# A helical minibinder against an Actinomycetes sulfurase

The target is a sulfurase from an Actinomycetes bacterium.

Target sequence: MPGRVEVLMVSLESGDEPTILESVEAITGRGLAGDRYLLDEPGPHSGDNITLIEREAYEHLAAEGLAVEEPLLRRNLVVTGIDLNDLVGRDFMIGPVQCRGSELCHPCHYIESLTHPGVLKALVMRGGLRAEIVSGGIINVGDEIVPSPTTRPPIA

Starting binder sequence: MSRERRLEKAEAFGDQIHVLLGSPDASPEELKRVLRHIREAYERNPEDATDESIEIMKKAYNRAVREFEVSPEKRRLAEEFFRELERKYRR

A model of the two together, with the target as the first chain:
């Protein structure tokens, strides 16, 4: 079964509470409309255009007694039913939007200081994925997330 | 990647190494997986593997070894990882 977008959120300025949306424009090479990380133009940082995290990571935290509310980690997309770690270096679709996984998101001690002792360890390899928007479009809550078919990583 | 973002990345990698070395219930296999992903991240973006970045991660390793009883297998994996990084990126 394909993965699914469960929550969309953006933050307009540093420190703002994230705004939960039903849909968002994904802009090729730049990021999400209304998000503070939106680039003025595509460039070396386009691999940071969007961030995703599995809802299963939050379920794991809760099972460890370390429950955290989803907006606190400030990922743009909360998704289910897909292994984001497998998408590093790989093309995938979010609804009509084509993305390429760039690298894993890294939990840090700052996030642990805002939550519970032990969250940093619990999120190792569960912190989410950063991705580039290769071809933009509109992302909606409920859109499918599908890895592109490939048997080998692309050669640069 | 700006210097600031590059250093934040190295700090996060160091934090991951530190926590896995200090957690008795984290297996050597978990450490090996994380080290592989760090290695691959620098292979994709070798300009990020500066002396400053490597030193940040080594300091995190050294803190863990001072603070915890790190298993011989985990110590060996981490030391091999740092030797590989230094050989490949520090000249």
């Amino acid at each position: 079964m394909p993965g699914r977008v469960e929550v969309l959120m953006v933050s307009l300025e540093s420190g703002d509470e994230p705004t939960i949306l039903e849909s968002v424009e994904a802009i090729t090479g730049r990021g999400l409309a209304g998000d503070r990380y939106l680039l003025d133009e595509p460039g070396p940082h386009s691999g940071d255009n969007i961030t995703l995290i599995e809802r299963e990571a939050y379920e794991h935290l809760a099972a460890e007694g370390l429950a955290v509310e989803e907006p606190l980690l400030r990922r743009n997309l909360v998704v289910t039913g897909i292994d984001l770690n497998d998408l590093v270096g790989r093309d995938f679709m979010i609804g009509p939007v084509q993305c390429r996984g760039s690298e894993l998101c890294h939990p840090c001690h700052y996030i642990e200081s805002l939550t519970h002792p032990g969250v940093l360890k619990a999120l190792v390899m569960r912190g989410g994925l950063r991705a580039e928007i290769v071809s933009g479009g509109i992302i909606n809550v409920g859109d499918e997330i599908v890895p592109s078919p490939t048997t080998r990583p692309p050669i640069a | 990647m700006s210097r600031e973002r590059r250093l934040e990345k190295a700090e996060a990698f160091g934090d991951q190494i530190h926590v896995l070395l200090g957690s008795p219930d984290a297996s050597p296999e978990e450490l090996k997986r994380v080290l592989r992903h760090i290695r691959e991240a620098y292979e994709r973006n070798p300009e990020d593997a500066t002396d400053e970045s490597i030193e940040i991660m080594k300091k995190a390793y050294n803190r863990a070894v001072r603070e915890f009883e790190v298993s011989p297998e985990k110590r060996r994996l981490a030391e091999e990882f740092f030797r590989e990084l230094e050989r490949k990126y520090r000249r």

All structures here are computer models of the target with its binder, and every binding outcome is a prediction drawn from them, not a measurement.

## Helices 1 and 2 against target residues 104 to 125

The mutation H37R, in helix 2 of the binder, gives a poorer predicted binder than the starting design. The original histidine rests against the target's L104 and M125. Arginine is longer, more flexible and positively charged, but the variant cannot be placed reliably on the target, so no particular contact explains the result.

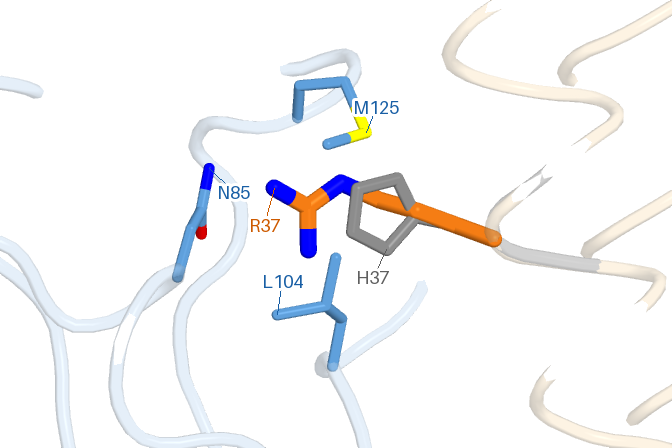
H37R, laid onto the parent's pose near target N85, L104 and M125, with the old side chain in gray, the new one in orange and target residues in blue. These views use one predicted model apiece and draw its polar contacts as dashes; the description keeps to bonds found in a majority of the models.

D15M, in helix 1, is disfavored by the calculation. The parent's aspartate lies against target H109 and hydrogen bonds to that residue, including its backbone. Methionine is a poor substitute for a carboxylate as a hydrogen-bond acceptor, which probably matters here, although the variant's binding mode is too uncertain to inspect.

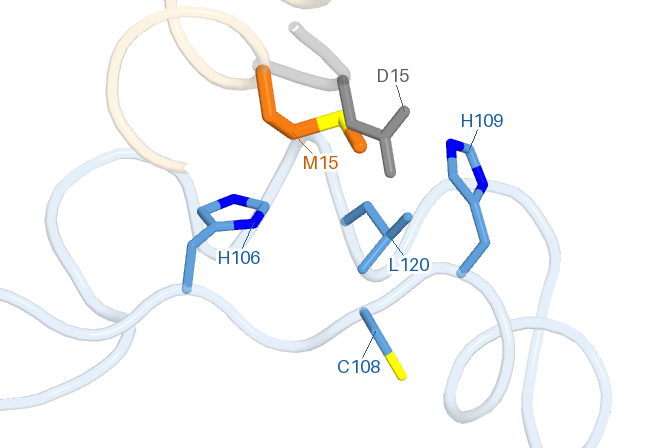
D15M beside target H106, C108, H109 and L120.

With Q16N, also in helix 1, the design is predicted to bind more tightly. Glutamine hydrogen bonds to target H106, whereas asparagine, one methylene shorter, bonds to the backbone of P107 and sits against that proline. The shorter amide may pay less to be held still, and its backbone partner is comparatively fixed. This variant becomes the parent.

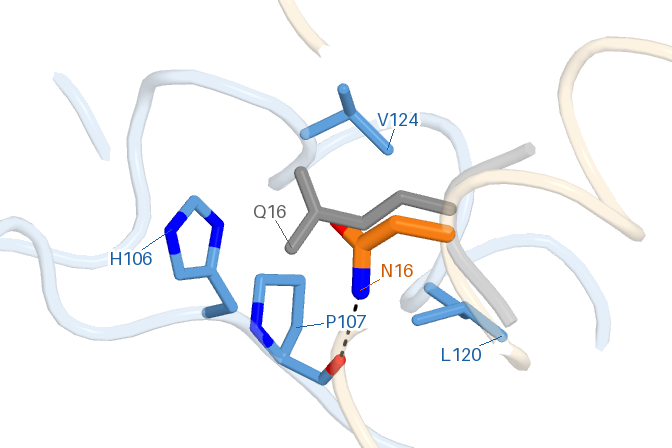
Q16N among target H106, P107, L120 and V124.

## The charged patch around target E103

The binder mutation D48R is strongly favored by the calculation. The aspartate, in a loop, has no lasting partner on the target, while arginine forms a salt bridge with target E103. Reversing the charge plausibly replaces repulsion with attraction. Binder K9 also gains a salt bridge to the target's own D48 and comes up against target R130, despite their like charges. R48 is carried forward with N16.

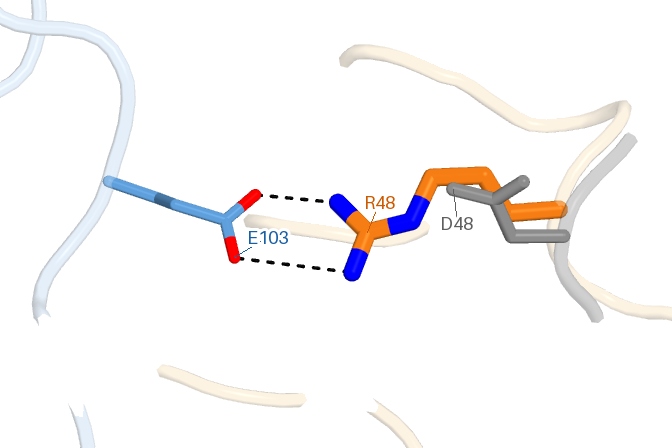
Binder mutation D48R next to target E103.

## Helix 1 and the loop that follows it

The V19A variant is expected to be a weaker binder. Valine, in helix 1, contacts target L120 and K121, but alanine reaches only K121. Binder S23 picks up a hydrogen bond to K121, which apparently does not make up for the lost nonpolar contact with the leucine.

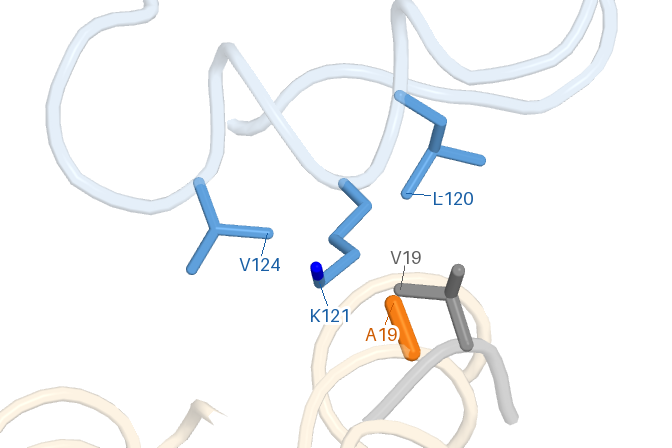
V19A facing target L120, K121 and V124.

A12K yields a much poorer predicted binder. This helix 1 alanine only grazes target H106, P107 and C108, and with lysine the model settles on no dependable arrangement. Light contact need not mean spare room: the helix may pass so close to this target loop that a long side chain cannot fit.

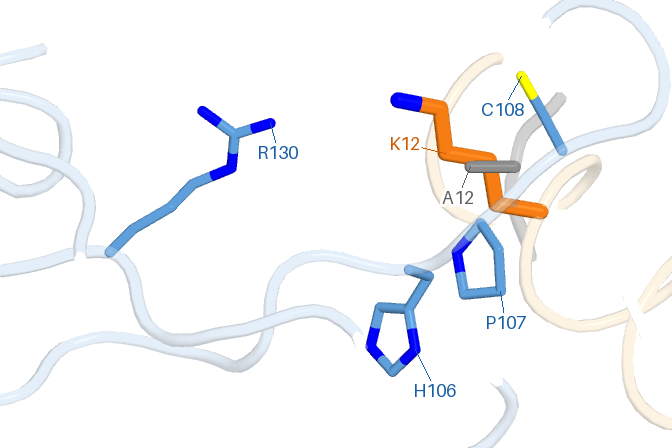
A12K near target H106, P107, C108 and R130.

The calculation strongly disfavors D15S. In the current parent, the aspartate lies against target C108 and H109 and hydrogen bonds to the H109 backbone. Serine keeps none of this and merely brushes L120, probably because its short, neutral side chain cannot stand in for the carboxylate. Elsewhere, binder M1 parts from target H45 and binder K9 from target R130.

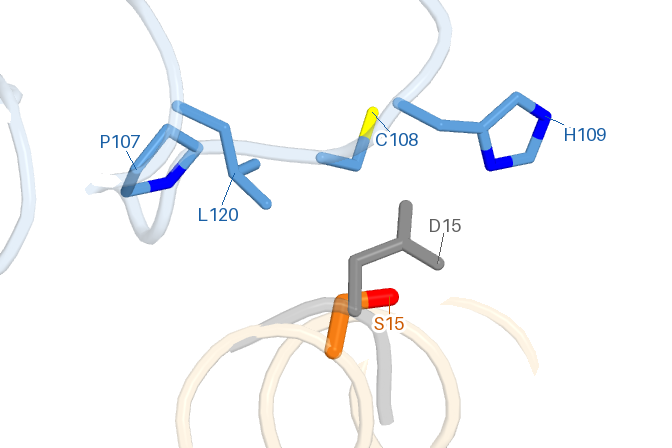
D15S with target P107, C108, H109 and L120.

S23W, in the loop after helix 1, is predicted to bind more weakly. Both serine and tryptophan lean on target K121, so the large indole finds no additional partner. The contacts do not explain the decline, though a bulky ring may be awkward to accommodate in this loop.

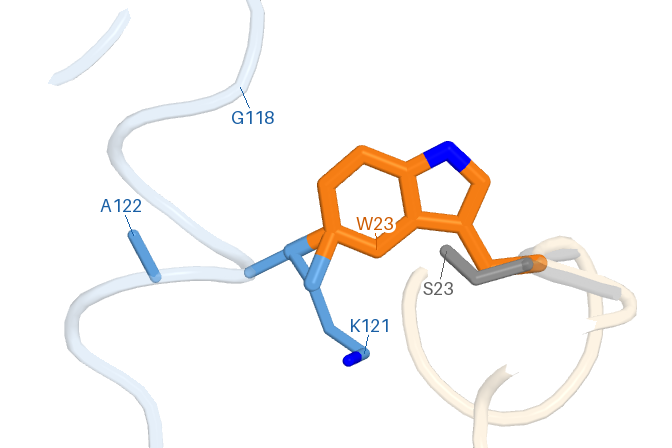
S23W alongside target G118, K121 and A122.

A12N is expected to be a far weaker binder. Asparagine makes firmer contact with target C108 than alanine does, but forms no hydrogen bond. Binder E30 gains a salt bridge to target K121, while binder M1 loses target H45. Together with the lysine result, this suggests that position 12 has little tolerance for larger, polar side chains.

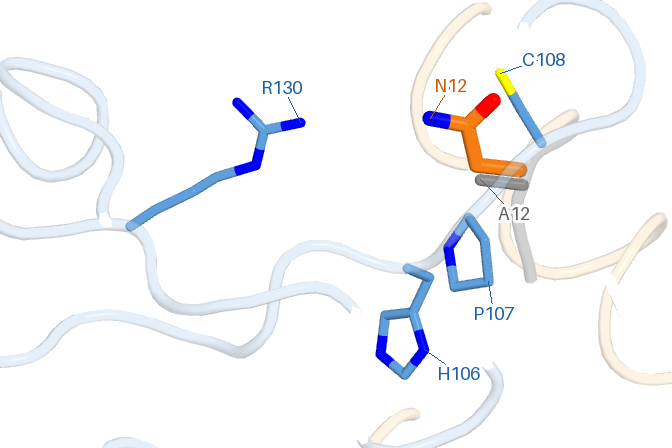
A12N near target H106, P107, C108 and R130.

V19F makes the design a much poorer predicted binder. Valine's contacts with target L120 and K121 give way to a complex whose geometry is uncertain. Since alanine is also disfavored, the site seems to need a nonpolar group of a particular size, and a rigid aromatic ring probably exceeds it.

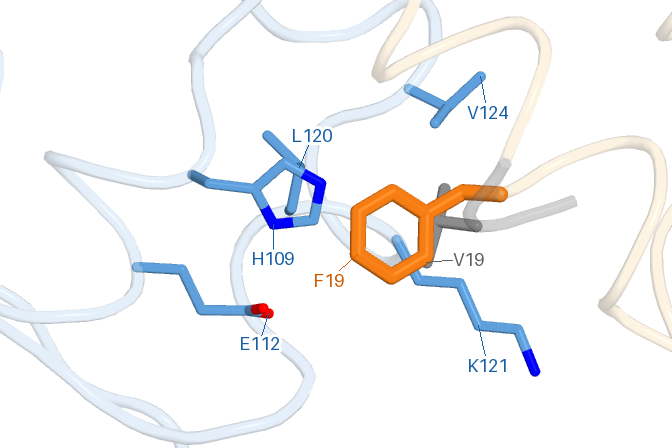
V19F amid target H109, E112, L120, K121 and V124.

## Contacts with target S102, L120 and N85

R44I, in helix 2, is disfavored by the calculation. Arginine hydrogen bonds to the backbone of S102, in a target strand, whereas isoleucine only skims that residue. The shorter hydrocarbon side chain has no donor to offer, a likely reason for the decline.

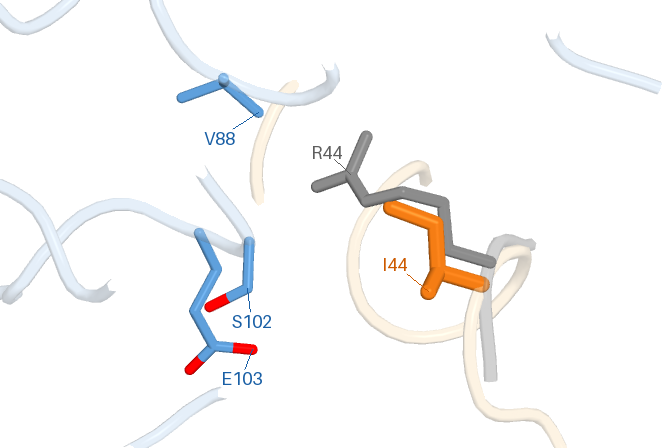
R44I opposite target V88, S102 and E103.

The V19M variant is predicted to bind far more weakly. Methionine still touches target L120 and K121, as valine does, but binder N16 no longer rests on target P107, and binder S23 leaves K121. The longer side chain may prop helix 1 away from the surface. Of the residues tried at position 19, compact, branched valine appears to fit best.

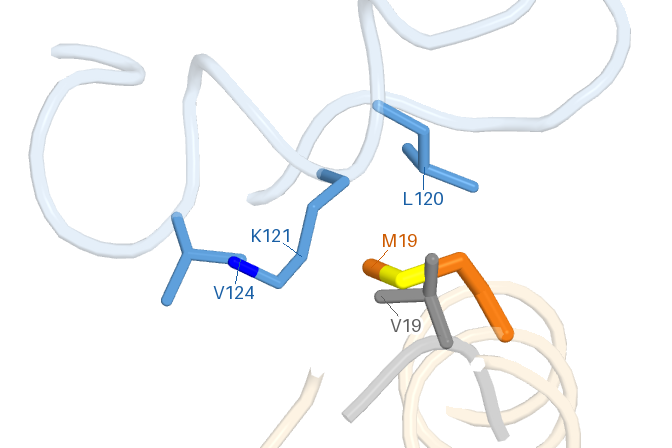
V19M facing target L120, K121 and V124.

H37R, now made in the parent that carries N16 and R48, gives a better predicted binder. Arginine preserves histidine's contacts with target L104 and M125 and extends to N85, lying against it and hydrogen bonding to its backbone. Binder R44 gives up its bond to target S102, yet the net change is favorable, and R37 is kept.

The same mutation is disfavored in the starting design, so its value depends on context. Perhaps N16, R48 or both position the binder so that the arginine can reach N85.

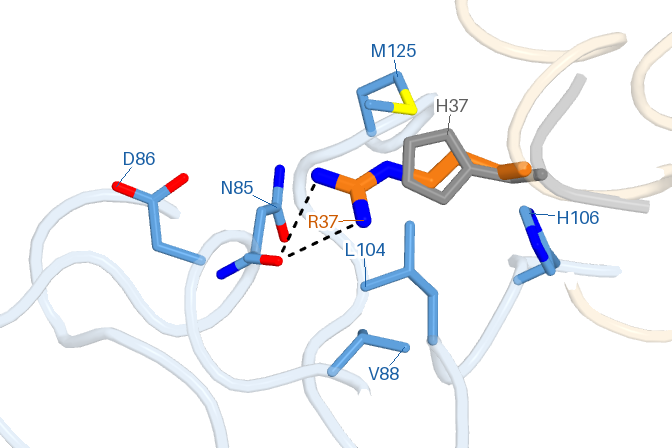
H37R among target N85, D86, V88, L104, H106 and M125.

## The rim of the interface and beyond

With M1V, at the binder's N-terminus, the design is expected to be a weaker binder. Methionine lies against H45 in a target loop, while valine makes only glancing contact with P44 and H45, presumably for lack of reach. Binder L20 also loses its contact with target K121.

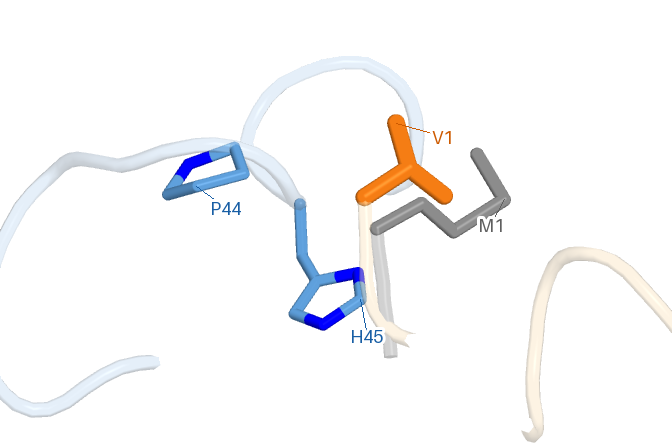
M1V beside target P44 and H45.

E40Q, in helix 2, leaves predicted binding essentially unchanged. The glutamate has no persistent contact with the target, and glutamine just grazes V88. Removing the charge seems to matter little at a position so loosely engaged.

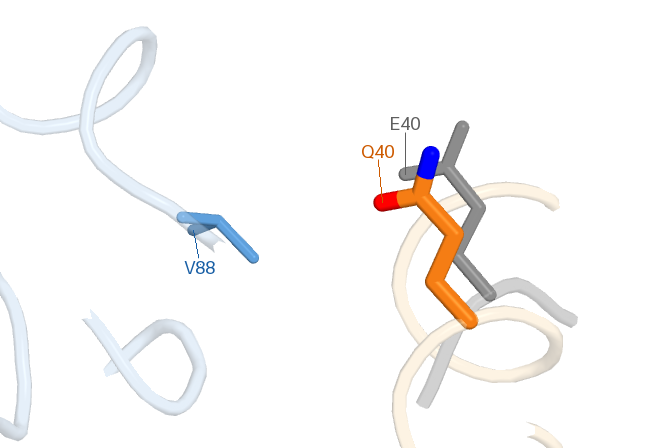
E40Q near target V88.

The calculation has no clear preference between E30A and the parent. The helix 2 glutamate forms a salt bridge with target K121, whereas alanine stays clear of the target. Binder D25 takes over the pairing with K121, and binder L20 loses contact with that lysine. The stand-in carboxylate may explain why removing a salt bridge costs so little.

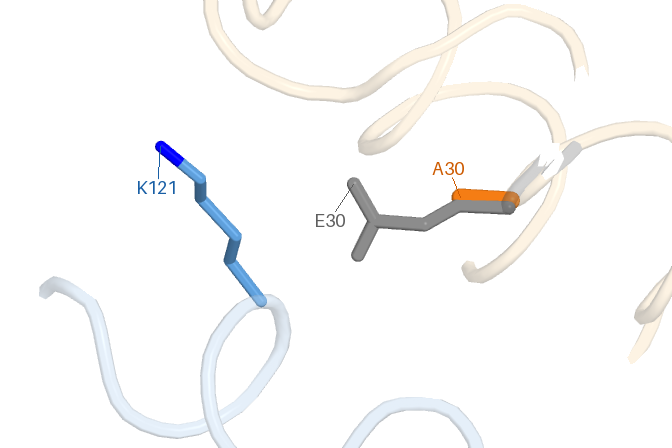
E30A and target K121.

K88R, in helix 4 of the binder, is predicted to bind about as tightly as the parent. Neither lysine nor arginine engages the target, and the positive charge is conserved, so the interface has little reason to respond.

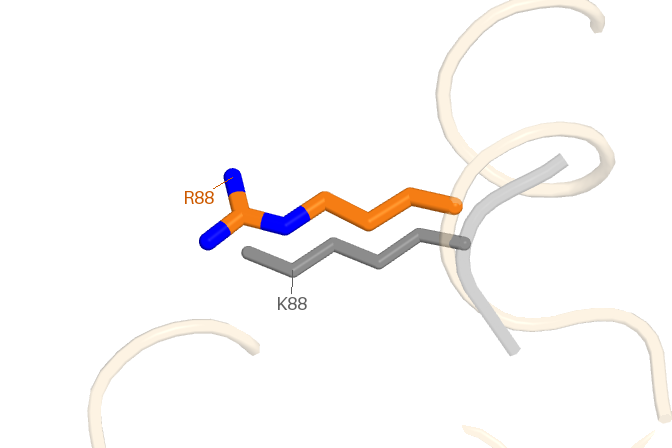
K88R, with no target residue close enough to be drawn.

D15N is a much poorer predicted binder. Aspartate's contacts with target C108 and H109, including the backbone hydrogen bond, give way to a model with no trustworthy placement. Asparagine has nearly the same shape but is neutral. Taken with methionine and serine, it suggests that the charged carboxylate itself is what this site requires.

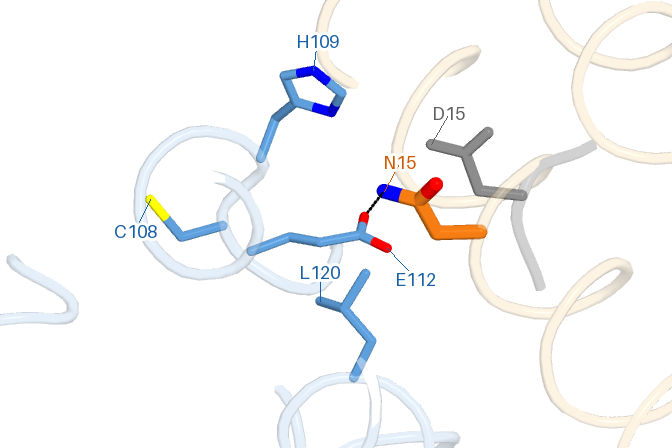
D15N beside target C108, H109, E112 and L120.

## What the sulfurase surface asks of a binder

The best design overall carries Q16N, H37R and D48R. It is expected to be a far stronger binder than the starting design, and its interface is modeled with confidence.

Final binder sequence: MSRERRLEKAEAFGDNIHVLLGSPDASPEELKRVLRRIREAYERNPERATDESIEIMKKAYNRAVREFEVSPEKRRLAEEFFRELERKYRR

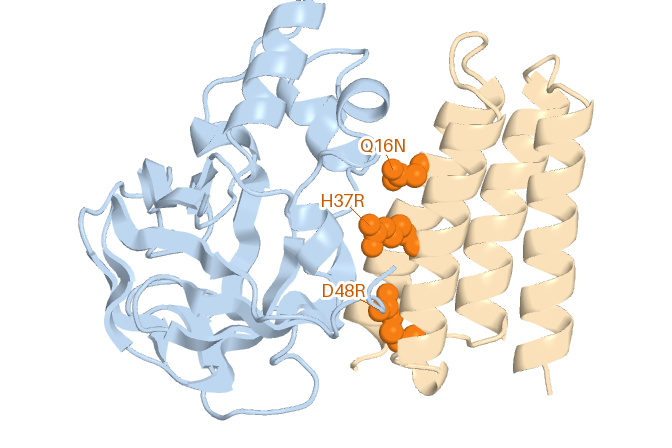
The whole final complex, with the target in pale blue, the binder in pale orange and the side chains that differ from the start as orange spheres.

Along helix 1, the predictions favor short, closely fitted side chains: alanine at 12, aspartate at 15 for the backbone of target H109, asparagine at 16 for the backbone of target P107, and valine at 19 against target L120 and K121. Binder F13, L20 and V34 add nonpolar contact with target H106, V124 and M125 respectively, although no variant tests them.

Toward the target's acidic E103 and D48, the predictions favor positive charge. Binder R48 pairs with E103, R5 with D48, and K9 with both. With N16 and R48 present, arginine is also preferred at 37, where it spans target L104 and M125 to reach the backbone of N85. At the edge, methionine at 1 is preferred to valine against target H45, while binder positions 30, 40 and 88 tolerate the changes tried.

The calculations advise against larger, polar residues at 12, losing the carboxylate at 15, and shrinking or enlarging the valine at 19. They also disfavor tryptophan at 23 and, at least before R37 is introduced, isoleucine at 44. On this surface they reward complementary charge and well-placed hydrogen bonds to the target's backbone more than added bulk.